# Side-chain swaps in an antibody Fv modelled against CysL

The target was the HTH-type transcriptional regulator CysL from Clostridium puniceum.

Target sequence (residues unprefixed): MILNYDFYKTFVTLSETNNFSKTAKKLNIVQSTVSTRIQELEKYLQTTLLERTNKTVSLTQAGFNFFPL

Starting Fv (heavy chain H: and light chain L:, each numbered sequentially): VH: QVQLQESGAEVMKPGASVKISCKATGYTFTDTPIEWVKQRPGHGLEWIGEIDPEDGSTYYNEKFKGKATFTADTSSNTAYMQLSSLTSEDSAVYYCARSNMLGAYWGQGTTLTVSS VL: DIELTQSPATLSVTPGDSVSLSCRASQSVSRHLHWYQQKSHESPRLLIKYASNLLSGIPSRFSGSGSGTDFTLSINSVETEDFGMYFCQQSLEYPDTFGGGTKLEIK

This is the structural model for those sequences.
Amino acid sequence: MILNYDFYKTFVTLSETNNFSKTAKKLNIVQSTVSTRIQELEKYLQTTLLERTNKTVSLTQAGFNFFPL
Amino acid sequence: QVQLQESGAEVMKPGASVKISCKATGYTFTDTPIEWVKQRPGHGLEWIGEIDPEDGSTYYNEKFKGKATFTADTSSNTAYMQLSSLTSEDSAVYYCARSNMLGAYWGQGTTLTVSS
Amino acid sequence: DIELTQSPATLSVTPGDSVSLSCRASQSVSRHLHWYQQKSHESPRLLIKYASNLLSGIPSRFSGSGSGTDFTLSINSVETEDFGMYFCQQSLEYPDTFGGGTKLEIK
């Protein structure tokens, strides 16, 4: 399996901030790029990694299992 | 690694105000909100609210509106909670905490005693 | 506010026993239910995040299950260091809320 470093870094950063906007700022990219990278990673893995609630962004079970540490 | 260091124990008189500090180290302070939690002896845990250090935005549990006020100082990586108009009901241990998707990290707690 | 009801209030057991602690929510919290351990004079320690995900460094004898409104924390073969208070917390909706706790004590 070949993972693009930017996609992996985006996922890890998002797991630290729980927040798409903060993640975009930390990576110096626009928020839509964060969303696209996550969507492409989910498409590659054929599963959802994140869910949004009224309050925050959290991991799905697959997202938790995907996290390498 | 991630550490939240709270200020020391306080003994206060009714009607006074107190400010509890929470110094964060081991992560980027603006990444997540700092949350505040109250624990009284024989009671469970009560979530007071949170402050996002990035923009200063706050959310207060309705039970603590008018009682608690949050601030954060990004130059010192320190969050503060002020409790006003103290009564004996405010005697408790107060924790600061933060979490991300993979964990939660708590301060050591600050004991507040309000007595005449 | 979402109310979390923990039962039983106290469990008295001998080391080596296996136990289950219940947390019931007044409305669905999906998987946004977390389990904490608190020993005397210590801050809470997160054991399980999102109902079933065991945190790094937590012994494998701990496990969590459930979704929606009914959740269980299980301890397989209780050890002496496991005695203390256990709390559930929901983080789906503001304000966050905690259960009243279950005290695990030596028989």
């Amino acid at each position: 399996m070949i993972l693009n470093y930017d996609f992996y870094k985006t996922f890890v950063t998002l797991s630290e901030t729980n927040n798409f906007s903060k993640t975009a700022k930390k990576l110096n990219i626009v928020q839509s790029t964060v969303s696209t990278r996550i969507q492409e990673l989910e498409k590659y893995l054929q599963t959802t990694l994140l869910e949004r609630t009224n309050k925050t962004v959290s991991l799905t079970q697959a997202g938790f299992n995907f996290f390498p540490l | 690694q991630v550490q939240l260091q709270e200020s020391g124990a306080e003994v206060m008189k009714p009607g006074a105000s107190v400010k509890i500090s929470c110094k964060a180290t081991g992560y980027t302070f603006t990444d997540t909100p700092i949350e505040w939690v109250k624990q009284r002896p024989g009671h469970g845990l009560e979530w007071i609210g949170e402050i996002d250090p990035e923009d200063g935005s706050t959310y207060y549990n309705e039970k603590f509106k008018g009682k608690a006020t949050f601030t954060a100082d990004t130059s010192s990586n320190t969050a503060y909670m002020q409790l006003s108009s103290l009564t004996s009901e405010d005697s408790a241990v107060y924790y600061c905490a933060r979490s991300n998707m993979l964990g939660a990290y708590w301060g050591q707690g600050t004991t507040l005693t309000v007595s005449s | 506010d979402i109310e979390l009801t923990q039962s039983p209030a106290t469990l008295s057991v001998t080391p080596g026993d296996s136990v289950s602690l219940s947390c019931r929510a007044s409305q669905s919290v999906s998987r946004h239910l977390h389990w904490y351990q608190q020993k005397s004079h210590e801050s809470p320690r997160l054991l399980i995040k999102y109902a079933s995900n065991l945190l790094s460094g937590i012994p494998s004898r701990f496990s969590g299950s459930g979704s929606g409104t009914d959740f269980t924390l299980s301890i397989n073969s209780v050890e002496t260091e496991d005695f203390g208070m256990y709390f559930c917390q929901q983080s789906l909706e503001y304000p966050d809320t905690f259960g009243g706790g279950t005290k695990l004590e030596i028989k």

All structures and effects on binding were computed predictions, not measurements.

## 1. Swaps at L:31 and L:94

Changing L:arginine 31 to tyrosine and L:tyrosine 94 to valine was predicted to destabilize the complex severely, so the starting Fv remained the parent sequence. In CDR-L1, L:Arg31 had hydrogen-bonded to the target's Gln61 and Leu59 backbone, whereas tyrosine only grazed Glu51. In CDR-L3, the short valine gave up most of the packing against Lys55. Either loss may have mattered.

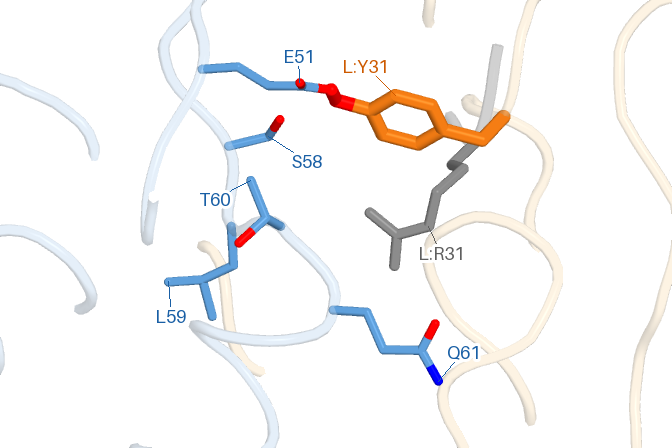
L:Arg31 to tyrosine near target Glu51, Leu59 and Gln61, with the old side chain gray, the new one orange and target residues blue. The close-ups each come from a single predicted structure, whose polar contacts are dashed; the description keeps to bonds found in a majority of the models.

## 2. Swaps at L:32, L:50 and L:92

With L:histidine 32 to glutamate, L:tyrosine 50 to histidine and L:leucine 92 to aspartate, predicted binding was stronger, and this mutant became the parent sequence. L:Glu32 hydrogen-bonded to Ser58 instead of Glu51. In CDR-L2, L:His50 took over Glu51 and bonded to the Leu59 backbone, where tyrosine had merely rested on Ser58. L:Asp92 traded leucine's packing on Thr53 for hydrogen bonds to Asn54 and the Lys55 backbone. Together, the swaps seemed to suit this polar strand and loop.

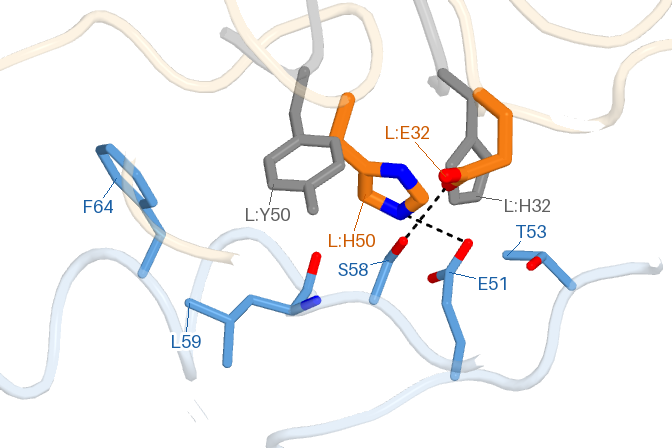
L:Tyr50 to histidine and L:His32 to glutamate beside target Glu51, Thr53, Ser58 and Leu59.

## 3. Swaps at H:54, H:102 and L:94

A mutant combining H:glutamate 54 to methionine, H:leucine 102 to glutamine and L:tyrosine 94 to isoleucine ranked far lower and was discarded. Uncharged methionine forfeited the CDR-H2 salt bridges to Lys22 and Lys25, and L:Ile94 scarcely reached Lys55. In CDR-H3, H:Gln102 hydrogen-bonded to Ser15 but put a polar amide against Phe67. The lost charge pairing was one plausible cause.

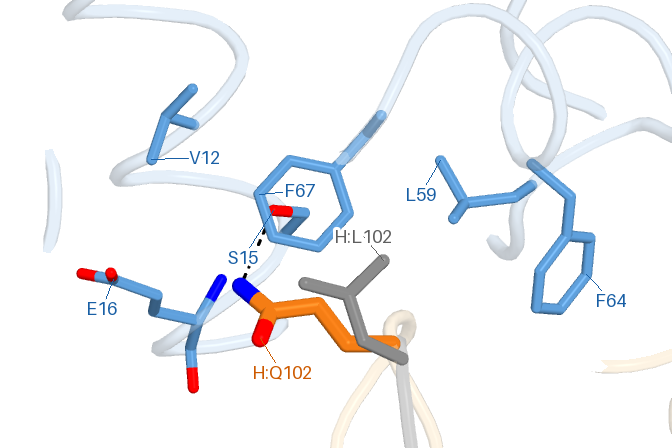
H:Leu102 to glutamine among target Ser15, Leu59, Phe64 and Phe67.

## 4. Swap at L:53

Swapping L:asparagine 53 to leucine had an essentially neutral predicted effect, and the parent sequence was kept. Leucine still lay against Phe64 but packed on Gln61 instead of hydrogen-bonding to it. L:His50, L:Ser52 and L:Asp92 also lost hydrogen bonds, for which the added nonpolar contact may have compensated.

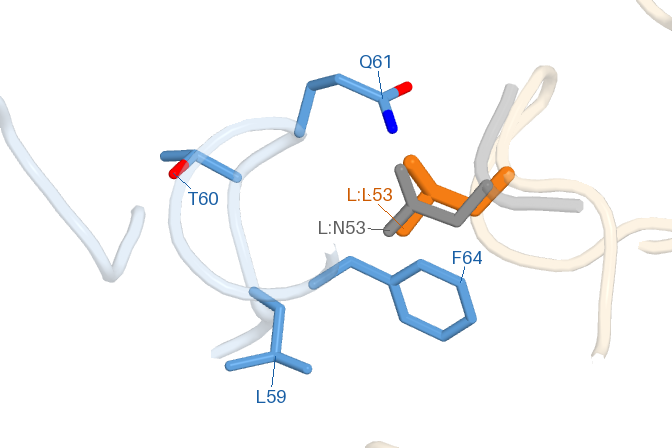
L:Asn53 to leucine beside target Gln61 and Phe64.

## 5. Swaps at H:32 and L:52

The pair H:threonine 32 to alanine and L:serine 52 to asparagine was expected to reduce affinity and was dropped. The CDR-H1 threonine had made only glancing contacts, and L:Asn52 preserved serine's bond to Gln61. The clearer change was indirect: L:His50 lost its bonds to Glu51 and Leu59, perhaps disturbed by the larger residue nearby.

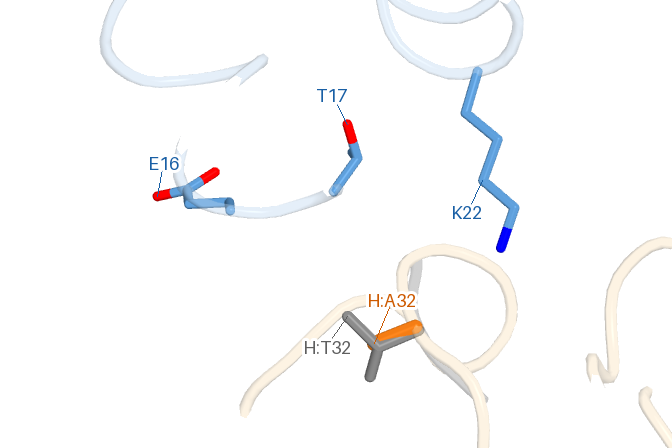
H:Thr32 to alanine near target Glu16, Thr17 and Lys22.

## 6. Swaps at H:102 and L:92

For H:leucine 102 to phenylalanine with L:aspartate 92 to leucine, the predicted effect was strongly negative, and neither was retained. The ring spread across Leu59, Phe64, Phe67 and Leu69. However, L:Leu92 lost the bonds to Asn54 and Lys55, while L:Ser52 and L:Asn53 released Gln61. Broader hydrophobic contact apparently did not offset these polar losses.

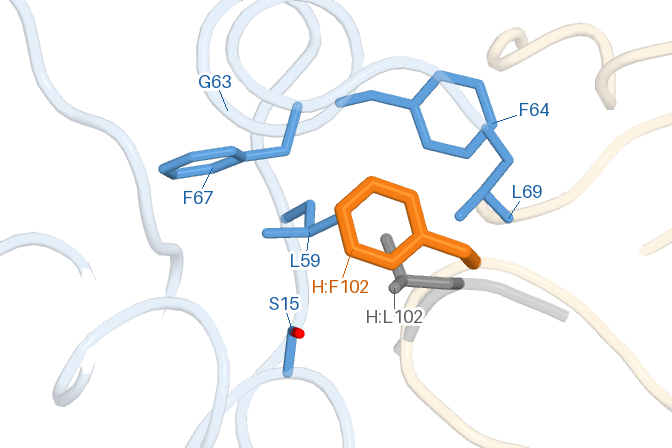
H:Leu102 to phenylalanine against target Leu59, Phe64, Phe67 and Leu69.

## 7. Swap at H:102

On its own, H:leucine 102 to isoleucine was predicted to stabilize the complex, and it entered the parent sequence. Leucine had packed on Ser15 in the preceding parent, whereas isoleucine lay against Phe64 and Phe67. Since the isomers are equal in size and similarly hydrophobic, the β-branched shape probably fitted this aromatic patch better.

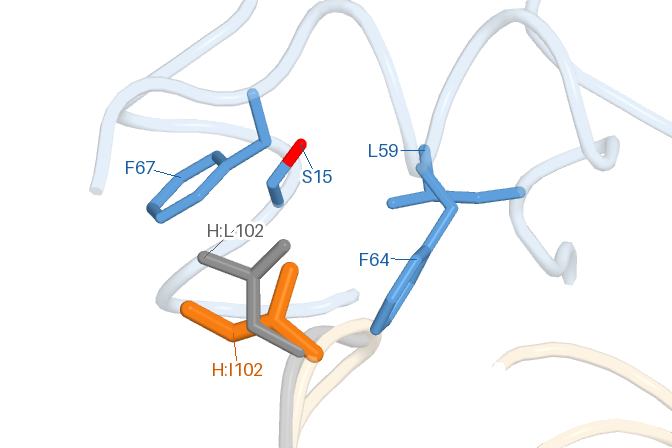
H:Leu102 to isoleucine near target Ser15, Phe64 and Phe67.

## 8. Swap at H:100

Predicted binding was much weaker after H:asparagine 100 to tyrosine, which was rejected. Tyrosine still packed on Glu16 but lost asparagine's hydrogen bond to its backbone, although H:Arg98 gained one there. H:Asp31 stopped packing on Lys26, and L:Asp92 lost its bond to the Asn54 backbone, suggesting that the bulky ring unsettled the wider interface.

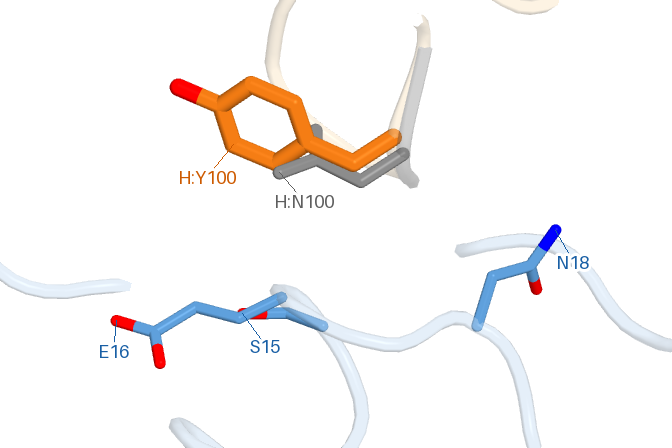
H:Asn100 to tyrosine beside target Ser15, Glu16 and Asn18.

## 9. Swap at L:55

The mutant carrying L:leucine 55 to isoleucine ranked about level with the parent sequence and did not replace it. Both side chains packed on Phe64, so this CDR-L2 contact seemed indifferent to their branching.

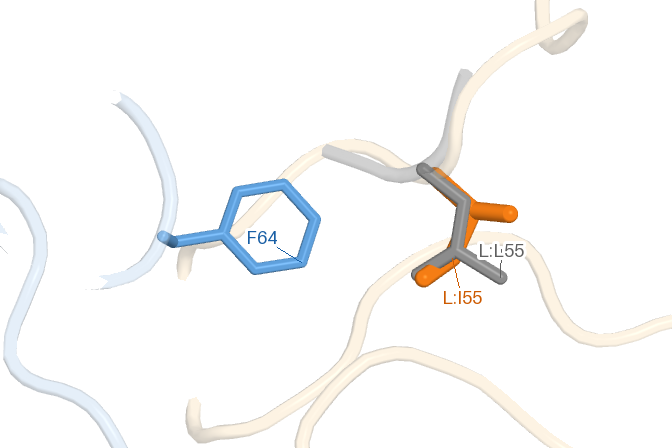
L:Leu55 to isoleucine against target Phe64.

## 10. Swaps at L:32, L:50 and L:92

Together, L:glutamate 32 to asparagine, L:histidine 50 to tyrosine and L:aspartate 92 to leucine were expected to reduce affinity sharply, and all were set aside. L:Asn32 bonded to Thr56 instead of Ser58, L:Tyr50 kept only the packing on Ser58, and L:Leu92 left Asn54 for Thr56. Dismantling the hydrogen-bond network of mutant 2 was the likely cost.

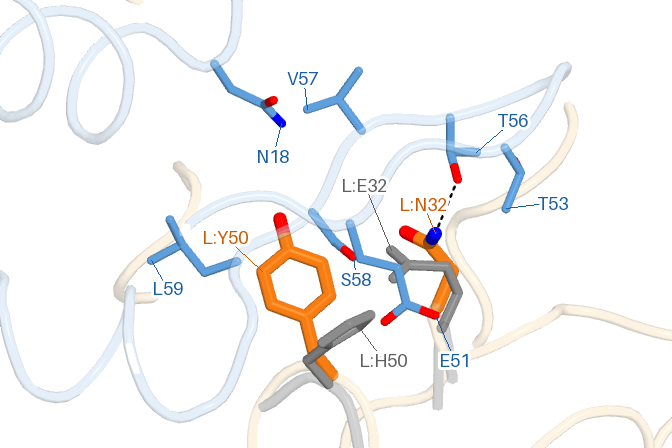
L:His50 to tyrosine and L:Glu32 to asparagine near target Glu51, Thr56, Ser58 and Leu59.

## 11. Swaps at H:31 and L:91

Introducing H:aspartate 31 to histidine and L:serine 91 to tyrosine had a large negative predicted effect, leaving the parent sequence unchanged. Histidine maintained the packing on Thr17 and Lys26 but lacked the charge to form aspartate's salt bridge with Lys26. L:Tyr91 added bulk with little contact, and H:Ile102 came away from Phe64. Either swap could have been responsible.

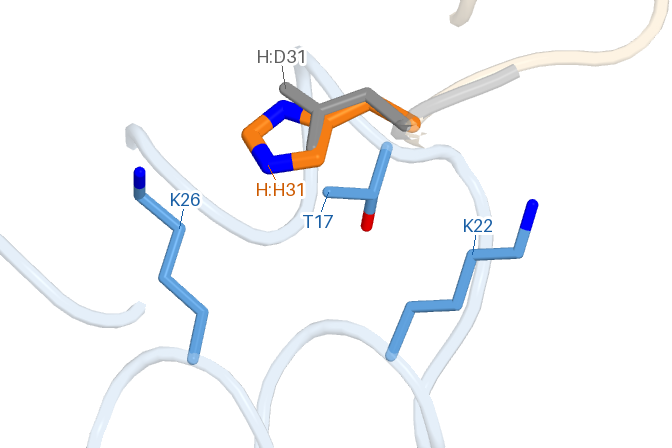
H:Asp31 to histidine beside target Thr17, Lys22 and Lys26.

## 12. Swaps at H:103 and L:94

The combination of H:glycine 103 to asparagine and L:tyrosine 94 to asparagine was expected to enhance affinity, and both were carried forward. L:Asn94 kept tyrosine's packing on Lys55 and added a hydrogen bond to it. H:Asn103, like glycine, made no persistent target contact, yet neighbouring H:Ile102 now also reached Ser15 and Leu59. Replacing the flexible glycine may have reshaped CDR-H3, though neither swap was tested alone.

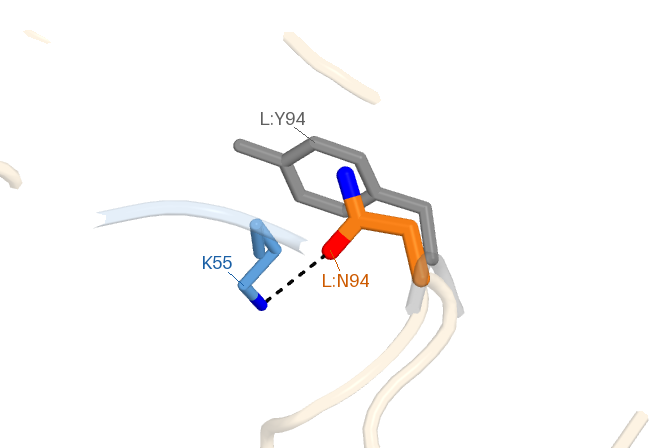
L:Tyr94 to asparagine beside target Lys55.

## 13. Swaps at H:102 and L:92

When H:isoleucine 102 to arginine accompanied L:aspartate 92 to leucine, the mutant ranked lower and was not adopted. Arginine bonded to the backbone of Gly63, Phe64 and Phe66 but no longer packed on Ser15 or Phe67. L:Leu92 again could not hydrogen-bond to Asn54, so the decline could not be assigned to arginine alone.

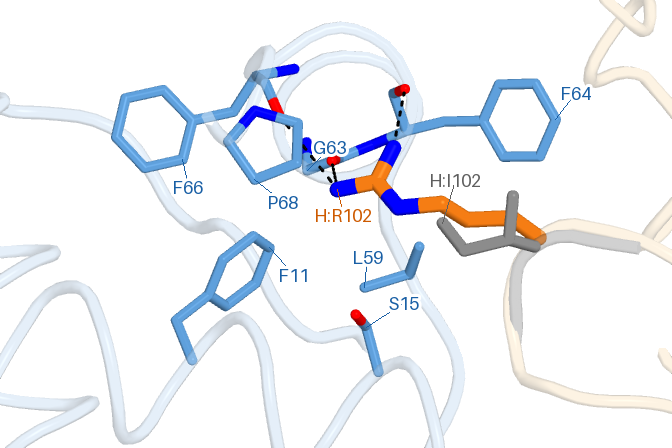
H:Ile102 to arginine near target Leu59, Gly63, Phe64 and Phe66.

## 14. Swaps at H:32, L:56 and L:92

The swaps H:threonine 32 to serine, L:serine 56 to arginine and L:aspartate 92 to proline gave weaker predicted binding, and the parent sequence stood. Where serine had only brushed Leu69, L:Arg56 packed on it and bonded to the backbone of Asn65, Phe67 and Pro68. These gains may have been outweighed as L:Pro92 lost the Asn54 bonds and H:Ser32 lost the packing on Thr17.

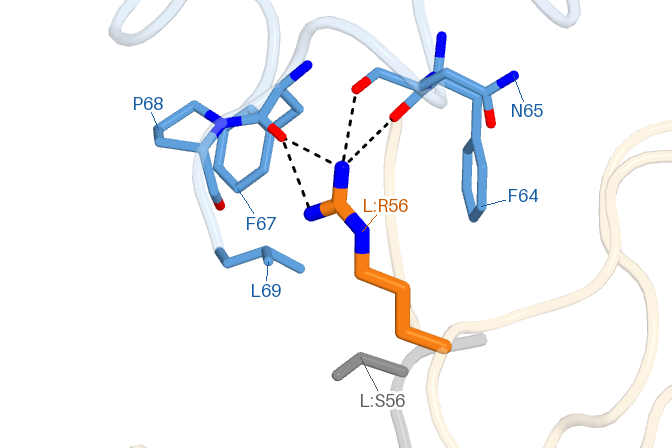
L:Ser56 to arginine near target Asn65, Phe67, Pro68 and Leu69.

## 15. Swaps at H:52, L:53 and L:94

Making H:aspartate 52 to tyrosine, L:asparagine 53 to alanine and L:asparagine 94 to glutamine was predicted to destabilize the complex greatly, and none was kept. The H:52 salt bridge to Lys22 vanished, as did that from H:Glu54 to Lys25. L:Ala53 could not bond to Gln61, and the longer L:Gln94 lost steady contact with Lys55. New salt bridges from H:Arg98 to Glu16 and L:Arg31 to Glu51 apparently did not compensate.

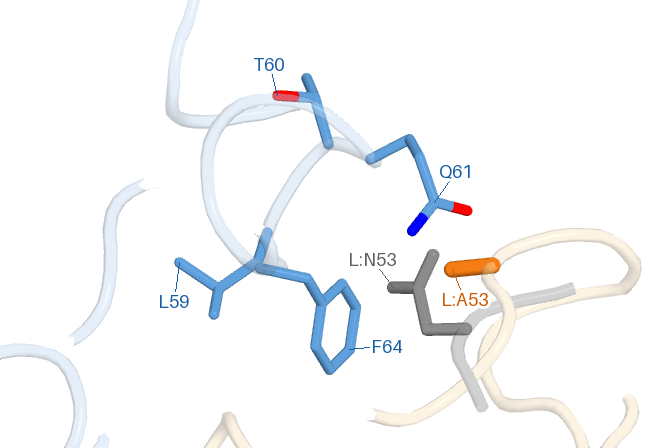
L:Asn53 to alanine beside target Gln61 and Phe64.

## The resulting design

Mutant 12 was the best design and ranked far above the start, with a confidently predicted interface. It differed by L:Glu32, L:His50, L:Asp92, L:Asn94, H:Ile102 and H:Asn103.

Final sequence: VH: QVQLQESGAEVMKPGASVKISCKATGYTFTDTPIEWVKQRPGHGLEWIGEIDPEDGSTYYNEKFKGKATFTADTSSNTAYMQLSSLTSEDSAVYYCARSNMINAYWGQGTTLTVSS VL: DIELTQSPATLSVTPGDSVSLSCRASQSVSRELHWYQQKSHESPRLLIKHASNLLSGIPSRFSGSGSGTDFTLSINSVETEDFGMYFCQQSDENPDTFGGGTKLEIK

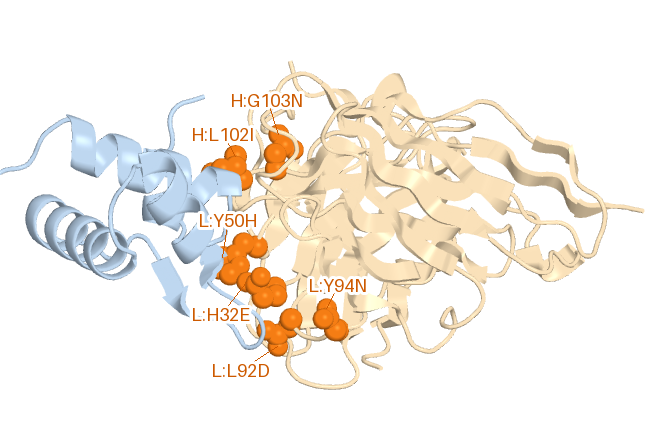
The whole final complex, with the target pale blue, the binder pale orange and side chains that differ from the start as orange spheres.

The predictions favored a hydrophobic centre flanked by polar contacts. At the centre, H:Met101 lay against Leu14, Leu50, Val57 and Leu59, though it was never varied. The Phe64 and Phe67 patch suited a branched aliphatic residue at H:102, isoleucine over leucine, while L:53 and L:55 tolerated aliphatic swaps beside Phe64.

On one flank, the predictions favored acidic side chains at H:31, H:52 and H:54, facing Lys22, Lys25 and Lys26. On the other, they favored hydrogen-bonding residues along the stretch from Glu51 to Leu59: L:Glu32, L:His50, L:Asp92 and L:Asn94, with L:Asp96 pairing with Lys55.

The clearest swap to avoid was the bulky tyrosine at H:100. Every mutant that removed one of the three heavy-chain acids, replaced L:Asp92 or made L:94 aliphatic also ranked lower, although each carried other swaps. New backbone bonds from arginines at H:102 or L:56 did not rescue predicted binding when established contacts were lost with them.